Side-chain variation in a nanobody directed at a fungal stress-response A/B barrel protein

The target was a stress-response A/B barrel domain-containing protein from Dikarya, with the sequence: MTIVHIVLFEFKPTVGLATIQDVCSRMLNLRTQCIHPTSQKPYIRASSGGRDNSPEGQQGGFSHGFVVEFENEDDRKYYLEKDPAHLSFVKSLDGIMQRARIVDYEPGVF

Its site spanned a helical surface, a strand and neighboring loops. The starting binder was a nanobody (VHH), numbered sequentially along its chain: QVQLQESGGGLVQAGGSLRLSCTTSGFPFSLFTMSWFRQAPGEEREFVGAISGVGGNTYYADSVKGRFTISRDNAKNTFYLQMNSLKTEDTAVYYCAAGLFTNTEAQSYDYWGQGTQVTVSS

The predicted pose of the binder on its target:
Amino acid sequence: MTIVHIVLFEFKPTVGLATIQDVCSRMLNLRTQCIHPTSQKPYIRASSGGRDNSPEGQQGGFSHGFVVEFENEDDRKYYLEKDPAHLSFVKSLDGIMQRARIVDYEPGVF
Amino acid sequence: QVQLQESGGGLVQAGGSLRLSCTTSGFPFSLFTMSWFRQAPGEEREFVGAISGVGGNTYYADSVKGRFTISRDNAKNTFYLQMNSLKTEDTAVYYCAAGLFTNTEAQSYDYWGQGTQVTVSS
Repeated sequence: MTIVHIVLFEFKPTVGLATIQDVCSRMLNLRTQCIHPTSQKPYIRASSGGRDNSPEGQQGGFSHGFVVEFENEDDRKYYLEKDPAHLSFVKSLDGIMQRARIVDYEPGVF
Repeated sequence: QVQLQESGGGLVQAGGSLRLSCTTSGFPFSLFTMSWFRQAPGEEREFVGAISGVGGNTYYADSVKGRFTISRDNAKNTFYLQMNSLKTEDTAVYYCAAGLFTNTEAQSYDYWGQGTQVTVSS
């Protein structure tokens, strides 16, 4: 069953636009860089993201959002716990990221 | 349910040592930065130190460098603070905190323990 993984980022106020754009580019590039150890192929089904432009003012300090899709729970587990590209990316956010907010769901499961 | 529980606090004489533990459950511990903060009466929470989830890098506030050591045991989901050469100004409630990123600011941490009192007498 498809897993949808939603990530909201709030950058530290001292972080400039060039760094923000680099982080966002690297986040999207994980789709090509995250390789499953068994199949030796990319396993992220879909990925998208962007800068917030909501007029409602309900962002809560988060400026950027990303959606990542996995085919199943096993792929998400590998991504979160083992994948060296993802783990290296997360570590590179030390000193850059203030907070993240993460929500996951299976489509249609309420 | 996410839980963080500190233990090991108490009364100790200046120059002494104390070891704090933080046991955790309900989140993927090895992926999270774990941090110690402390708060003296009437003051804001102060960063003490942190250990990142990925890479295991340690970071310390200047006021504790060389005296305090942070470590984690991912197999036991437990995070530690070894405090040596304690001073009266180290007296505070010590809090265990968890977040995805290493920061010195308390608002960056998503999960918090209830705190353990450390009192250093002269």

On the target, Leu80, Glu81, Leu87, Val90, Lys91 and Leu93 lay in helices, Gln98 to Ile102 in the strand, and Lys12, Asp94 and Met97 in loops. Of the nanobody's binding loops, CDR1 and CDR2 faced the helical surface, while CDR3 mainly met the strand. All structures and binding outcomes were in silico predictions, not measurements. Each variant was made by editing the baseline, the best binder up to that point, and was compared with it.

1. Predicted binding, given p.Tyr59His and p.Asn103Gly, dropped. Tyr59 in CDR2 had only grazed target Asp94, whereas Asn103 in CDR3 had hydrogen-bonded to target Lys12 and the backbone of Met97 and Gln98. Glycine has no side chain to offer such bonds, a plausible cost, although the edits were not separated and the variant could not be placed reliably.

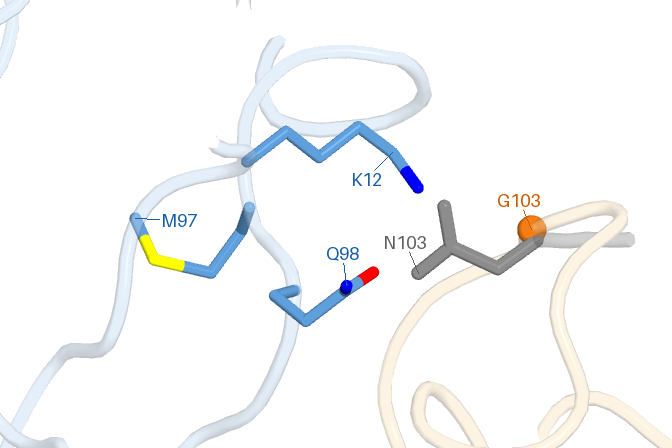
The edit p.Asn103Gly is shown with the old side chain in gray, the new residue in orange, and target Lys12, Met97 and Gln98 in blue. The close-ups each come from a single predicted structure, whose polar contacts are dashed; the description keeps to bonds found in a majority of the models.

2. Upon p.Val54Gly and p.Gln107Glu, the complex was predicted to form less readily. Val54 in CDR2 had rested against target Leu87, and Gln107 in CDR3 had skirted target Gln98 and Arg99. The new arrangement was uncertain, but glycine may have given up nonpolar contact and loosened the loop.

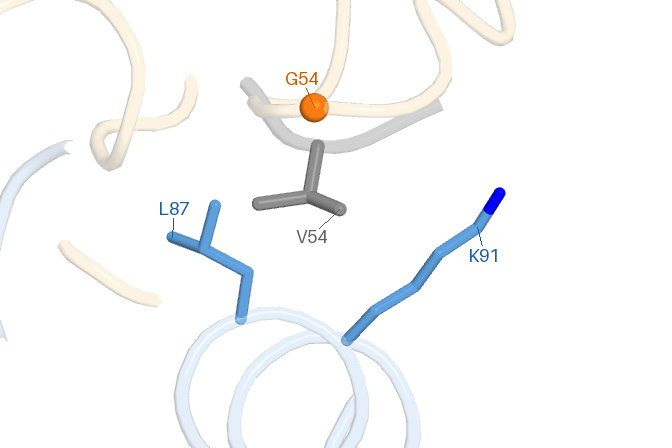
The edit p.Val54Gly is shown with target Leu87 and Lys91.

3. The edits p.Asn57Gly and p.Ser108Arg were flagged for a possible loss of computed affinity. Asn57 in CDR2 had lain at the edge of target Lys91, while Ser108 in CDR3 had hydrogen-bonded to the side chain and backbone of target Gln98. A long cation may have been unwelcome near target Arg99, though no dependable structure supported that inference.

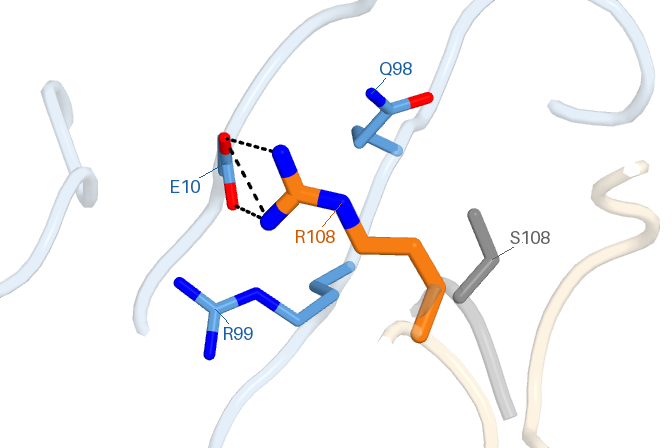
The edit p.Ser108Arg is shown with target Glu10, Gln98 and Arg99.

4. With p.Phe101Leu, modelled binding fell. Phe101 in CDR3 had nestled among target Leu93, Met97, Arg99 and Ala100, between helix and strand. Leucine's contacts could not be assigned, but because it is also hydrophobic, this single edit suggested that the patch needed the size or flat shape of the ring.

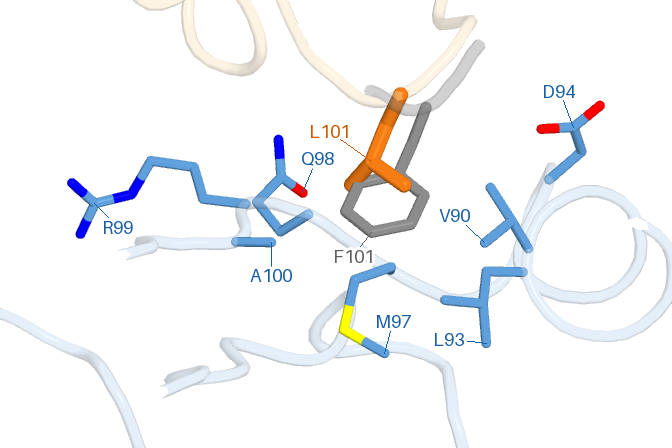
The edit p.Phe101Leu is shown with target residues including Leu93, Met97, Arg99 and Ala100.

5. After p.Leu31Ile and p.Val54Asn, the complex was expected to form about as readily, and the baseline was kept. Leu31 in CDR1 had contacted target Leu80, and Val54 target Leu87. Isoleucine preserves nonpolar bulk and asparagine is near valine in size, which might explain the tolerance, but the variant's geometry was unresolved.

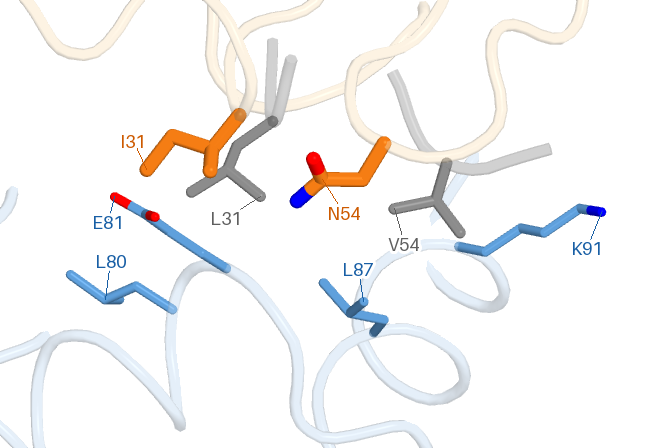
The edits p.Leu31Ile and p.Val54Asn are shown with target Leu80, Glu81, Leu87 and Lys91.

6. For p.Asn57Ile and p.Ser108Glu, the prediction signalled a possible affinity loss. The edits replaced the asparagine bordering target Lys91 and the serine bonded to target Gln98, and yielded no trustworthy placement. Either charge at binder position 108 had now fared poorly, but always beside an edit at 57, so charge alone could not be blamed.

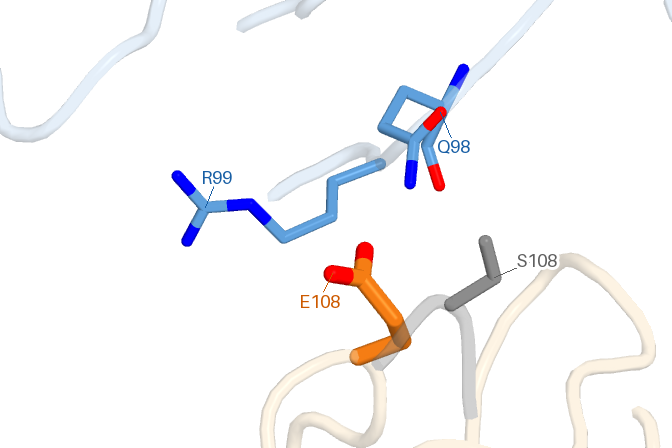
The edit p.Ser108Glu is shown with target Gln98 and Arg99.

7. Computed binding, given p.Leu31Val and p.Val54Lys, declined. The binder residue facing target Leu80 was shortened, and the one facing target Leu87 became long and charged. No new contacts could be established, but either change might have suited those leucines less than the similarly sized replacements of variant 5.

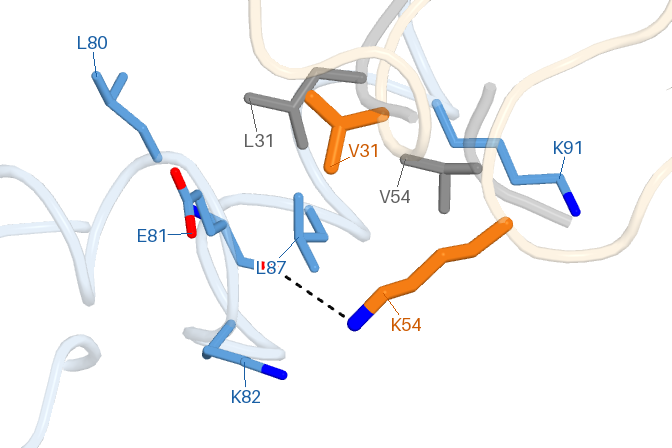
The edits p.Leu31Val and p.Val54Lys are shown with target Leu80, Glu81, Lys82, Leu87 and Lys91.

8. Upon p.Ser52Tyr and p.Ser108Ala, the complex was predicted to form far more readily, and both edits entered the baseline. Ser52 in CDR2 had scarcely reached target Asp94; tyrosine lay against target Val90, Lys91 and Asp94 and hydrogen-bonded to the Val90 backbone. Binder Val54 gained contact with target Val90, and binder Asn57 and Tyr59 gained hydrogen bonds to target Asp94. In CDR3, Ala108 gave up serine's bonds to target Gln98, while Thr102, Asn103 and Glu105 lost bonds to target Asp94, Lys12 and Gln98, respectively. Closer engagement of CDR2 apparently outweighed these losses, although neither edit was made alone.

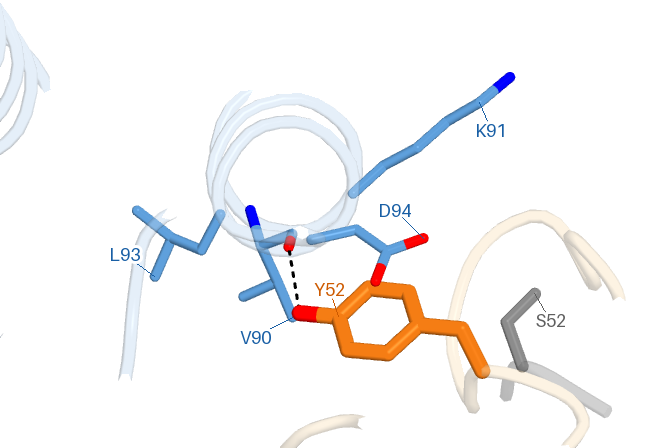
The edit p.Ser52Tyr is shown with target Val90, Lys91, Leu93 and Asp94.

9. The edit p.Tyr52Phe was flagged for a large loss of predicted affinity. Phenylalanine kept the ring but lacked the hydroxyl, and the binder no longer took up a well-defined position. The tyrosine's hydrogen bond to the backbone of target Val90 therefore seemed to anchor CDR2 in a way that packing alone could not.

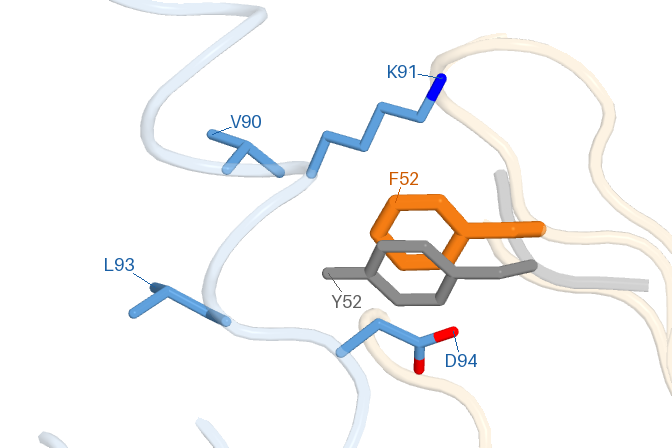
The edit p.Tyr52Phe is shown with target Val90, Lys91, Leu93 and Asp94.

10. Modelled binding, given p.Gly55Trp, dropped steeply. Gly55 in CDR2 had just brushed target Lys91. Tryptophan may have found no room beside the helix, or the loop may have needed glycine's backbone freedom; the structure was too uncertain to distinguish these explanations.

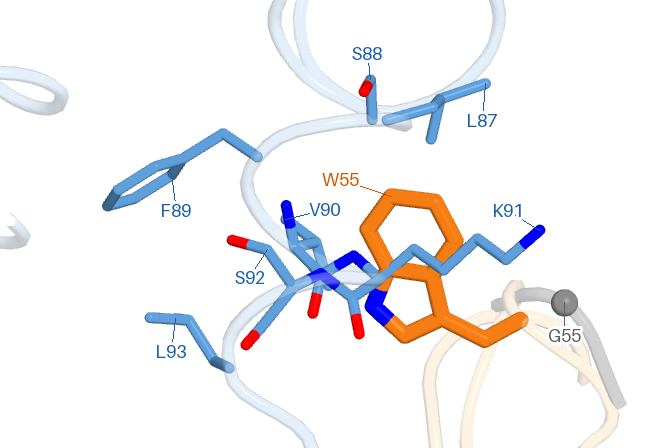
The edit p.Gly55Trp is overlaid on the baseline's pose, beside target Leu87 to Leu93.

11. With p.Pro28Ile, the complex was expected to form more readily, and the edit was carried forward. Pro28 in CDR1 had made no persistent contact, whereas isoleucine leaned on target Leu80 and Glu81. Its branched side chain probably extended the nonpolar contact that binder Leu31 already made there.

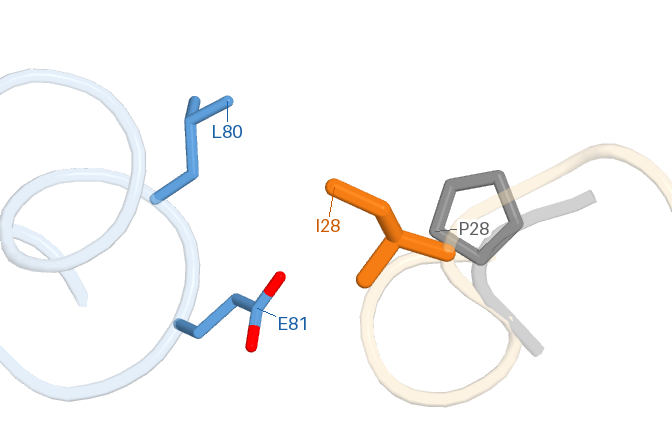
The edit p.Pro28Ile is shown with target Leu80 and Glu81.

12. For p.Ile28Arg and p.Val54Ala, the computation pointed to a large affinity loss. Arg28 stayed against target Leu80 and formed a salt bridge with target Glu81. Ala54 still met target Val90 and Lys91 but no longer reached Leu87. That gap may have been costly, and an exposed salt bridge often repays little of the price of shedding water, but the edits' shares were unknown.

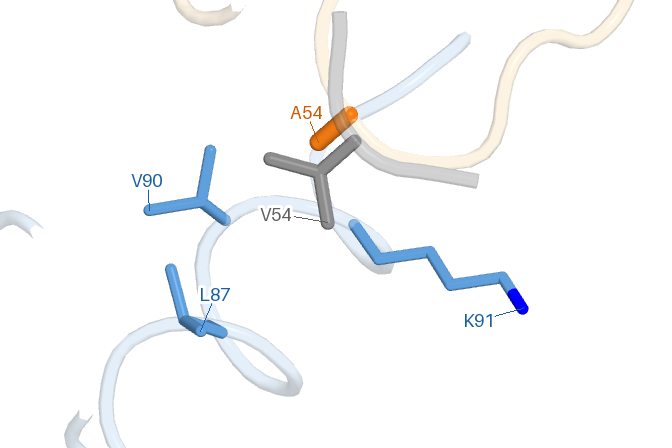
The edit p.Val54Ala is shown with target Leu87, Val90 and Lys91.

13. Predicted binding, given p.Asn103His and p.Ala108Trp, rose, and both edits joined the baseline. Asn103 had hydrogen-bonded to target Gln98; histidine pressed against that residue, bonded to its backbone and also bonded to target Lys12. Where Ala108 had lacked a stable contact, tryptophan covered target Gln98 and Arg99. Rings can lie along the aliphatic stems of long polar side chains, which may have suited this strand.

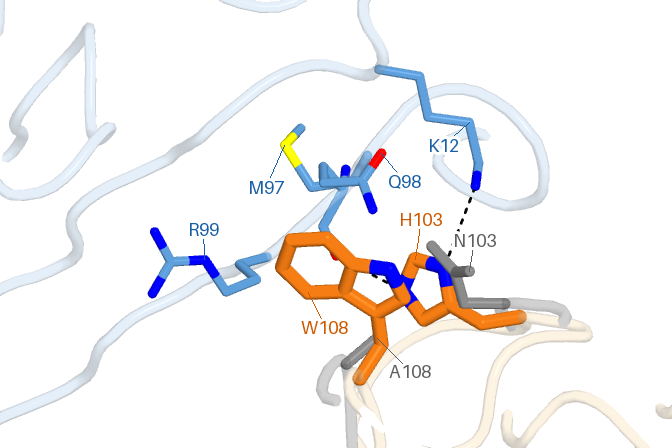
The edits p.Asn103His and p.Ala108Trp are shown with target Lys12, Met97, Gln98 and Arg99.

14. Upon p.His103Ser and p.Trp108Ala, the modelled complex formed less readily. Ser103 retained only marginal contact with target Lys12 and Gln98, as did Ala108 with target Gln98 and Arg99. Binder Phe101 gained contact with target Gln98, and the backbone of binder Thr102 bonded to target Lys12, but this apparently did not compensate for the shorter side chains.

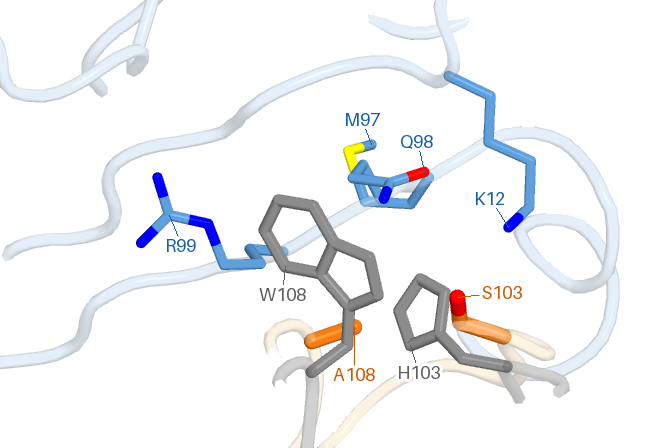
The edits p.His103Ser and p.Trp108Ala are shown with target Lys12, Met97, Gln98 and Arg99.

15. The edits p.Leu31Thr and p.Val54Ile were flagged for a large loss of computed affinity. The smaller, polar Thr31 nearly lost touch with target Leu80, whereas Ile54 kept valine's contacts with target Leu87, Val90 and Lys91. This cast suspicion on position 31, although crowding by the larger isoleucine could not be excluded.

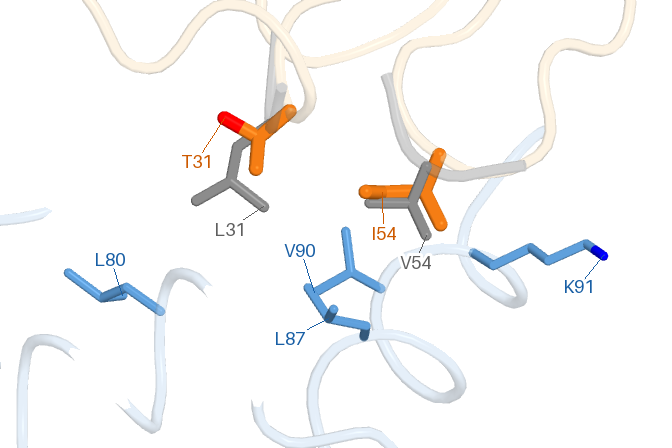
The edits p.Leu31Thr and p.Val54Ile are shown with target Leu80, Leu87, Val90 and Lys91.

16. With p.Ile28Met and p.Leu31Lys, expected binding fell sharply. Ile28 and Leu31 had both rested on target Leu80, and their replacements could not be located with confidence. A charge beside that leucine was a plausible cause, with methionine's flexibility perhaps adding to the cost.

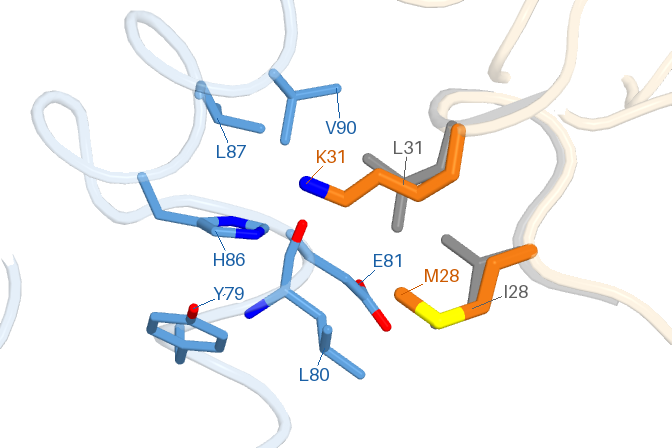
The edits p.Ile28Met and p.Leu31Lys are overlaid on the baseline's pose, near target residues including Leu80, Glu81 and Leu87.

17. After p.Tyr52His, the complex was predicted to form less readily. Histidine still touched target Asp94 but lost the packing on target Lys91 and the bond to the Val90 backbone. Target Asp94 also lost its bond to binder Asn57 and its packing with binder Tyr59, while gaining a bond to the backbone of binder Thr102. As with phenylalanine, the result suggested that the reach of tyrosine's hydroxyl mattered.

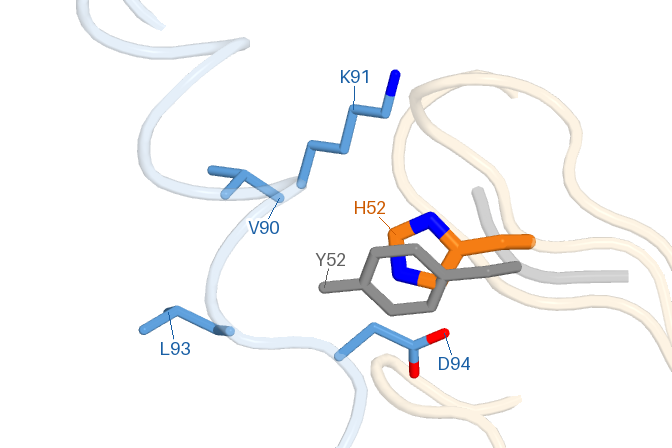
The edit p.Tyr52His is shown with target Val90, Lys91, Leu93 and Asp94.

18. For p.Ile28His and p.Asp110Val, the prediction signalled a large affinity loss. Ile28 had lain against target Leu80 and Glu81, and Asp110 in CDR3 had formed a salt bridge with target Arg101. Valine cannot pair with that charge, and histidine is more polar than isoleucine. Either might have mattered, and no reliable structure emerged to separate them.

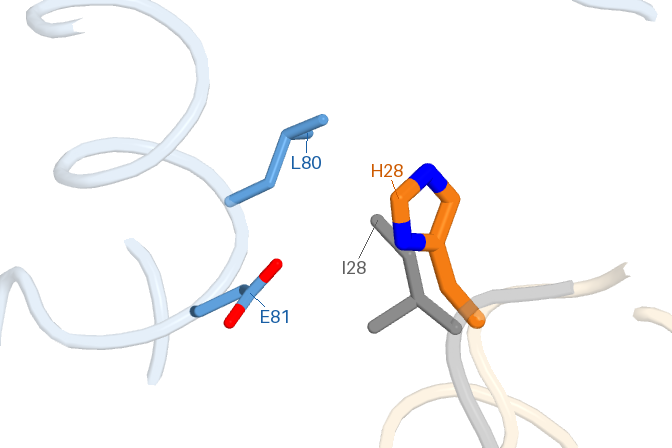
The edit p.Ile28His is overlaid on the baseline's pose, beside target Leu80 and Glu81.

The best design overall was variant 13, which differed from the start by p.Pro28Ile, p.Ser52Tyr, p.Asn103His and p.Ser108Trp. It ranked far above the start in predicted binding, and its interface was modelled with confidence. Its sequence was: QVQLQESGGGLVQAGGSLRLSCTTSGFIFSLFTMSWFRQAPGEEREFVGAIYGVGGNTYYADSVKGRFTISRDNAKNTFYLQMNSLKTEDTAVYYCAAGLFTHTEAQWYDYWGQGTQVTVSS

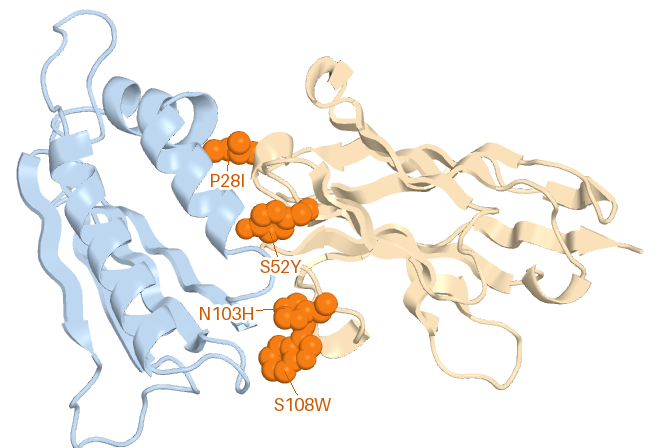
The whole final complex is shown with the target in pale blue, the binder in pale orange, and side chains differing from the start as orange spheres.

On the helical surface, the predictions favored tyrosine at binder position 52, with its ring against target Lys91 and Asp94 and its hydroxyl reaching the Val90 backbone. Around it they favored a compact Val54, glycine at 55, and Asn57 and Tyr59 as hydrogen-bond partners for target Asp94. Target Leu80 was best met by the aliphatic Ile28 and Leu31 of CDR1. Along the strand, the preferred CDR3 placed Phe101 in the patch around target Leu93 and Met97, His103 between target Lys12 and Gln98, Trp108 over target Gln98 and Arg99, and the acidic Asp110 opposite target Arg101.

Single edits supported the preferences at binder positions 28, 52, 55 and 101, while the others rested on paired edits and modelled contacts. The predictions argued most directly against removing the hydroxyl at 52, placing great bulk at 55 or giving up the ring at 101. More tentatively, they disfavored shortened or charged residues at 31 and 54, small residues at 103, charge at 108 and loss of the acid at 110.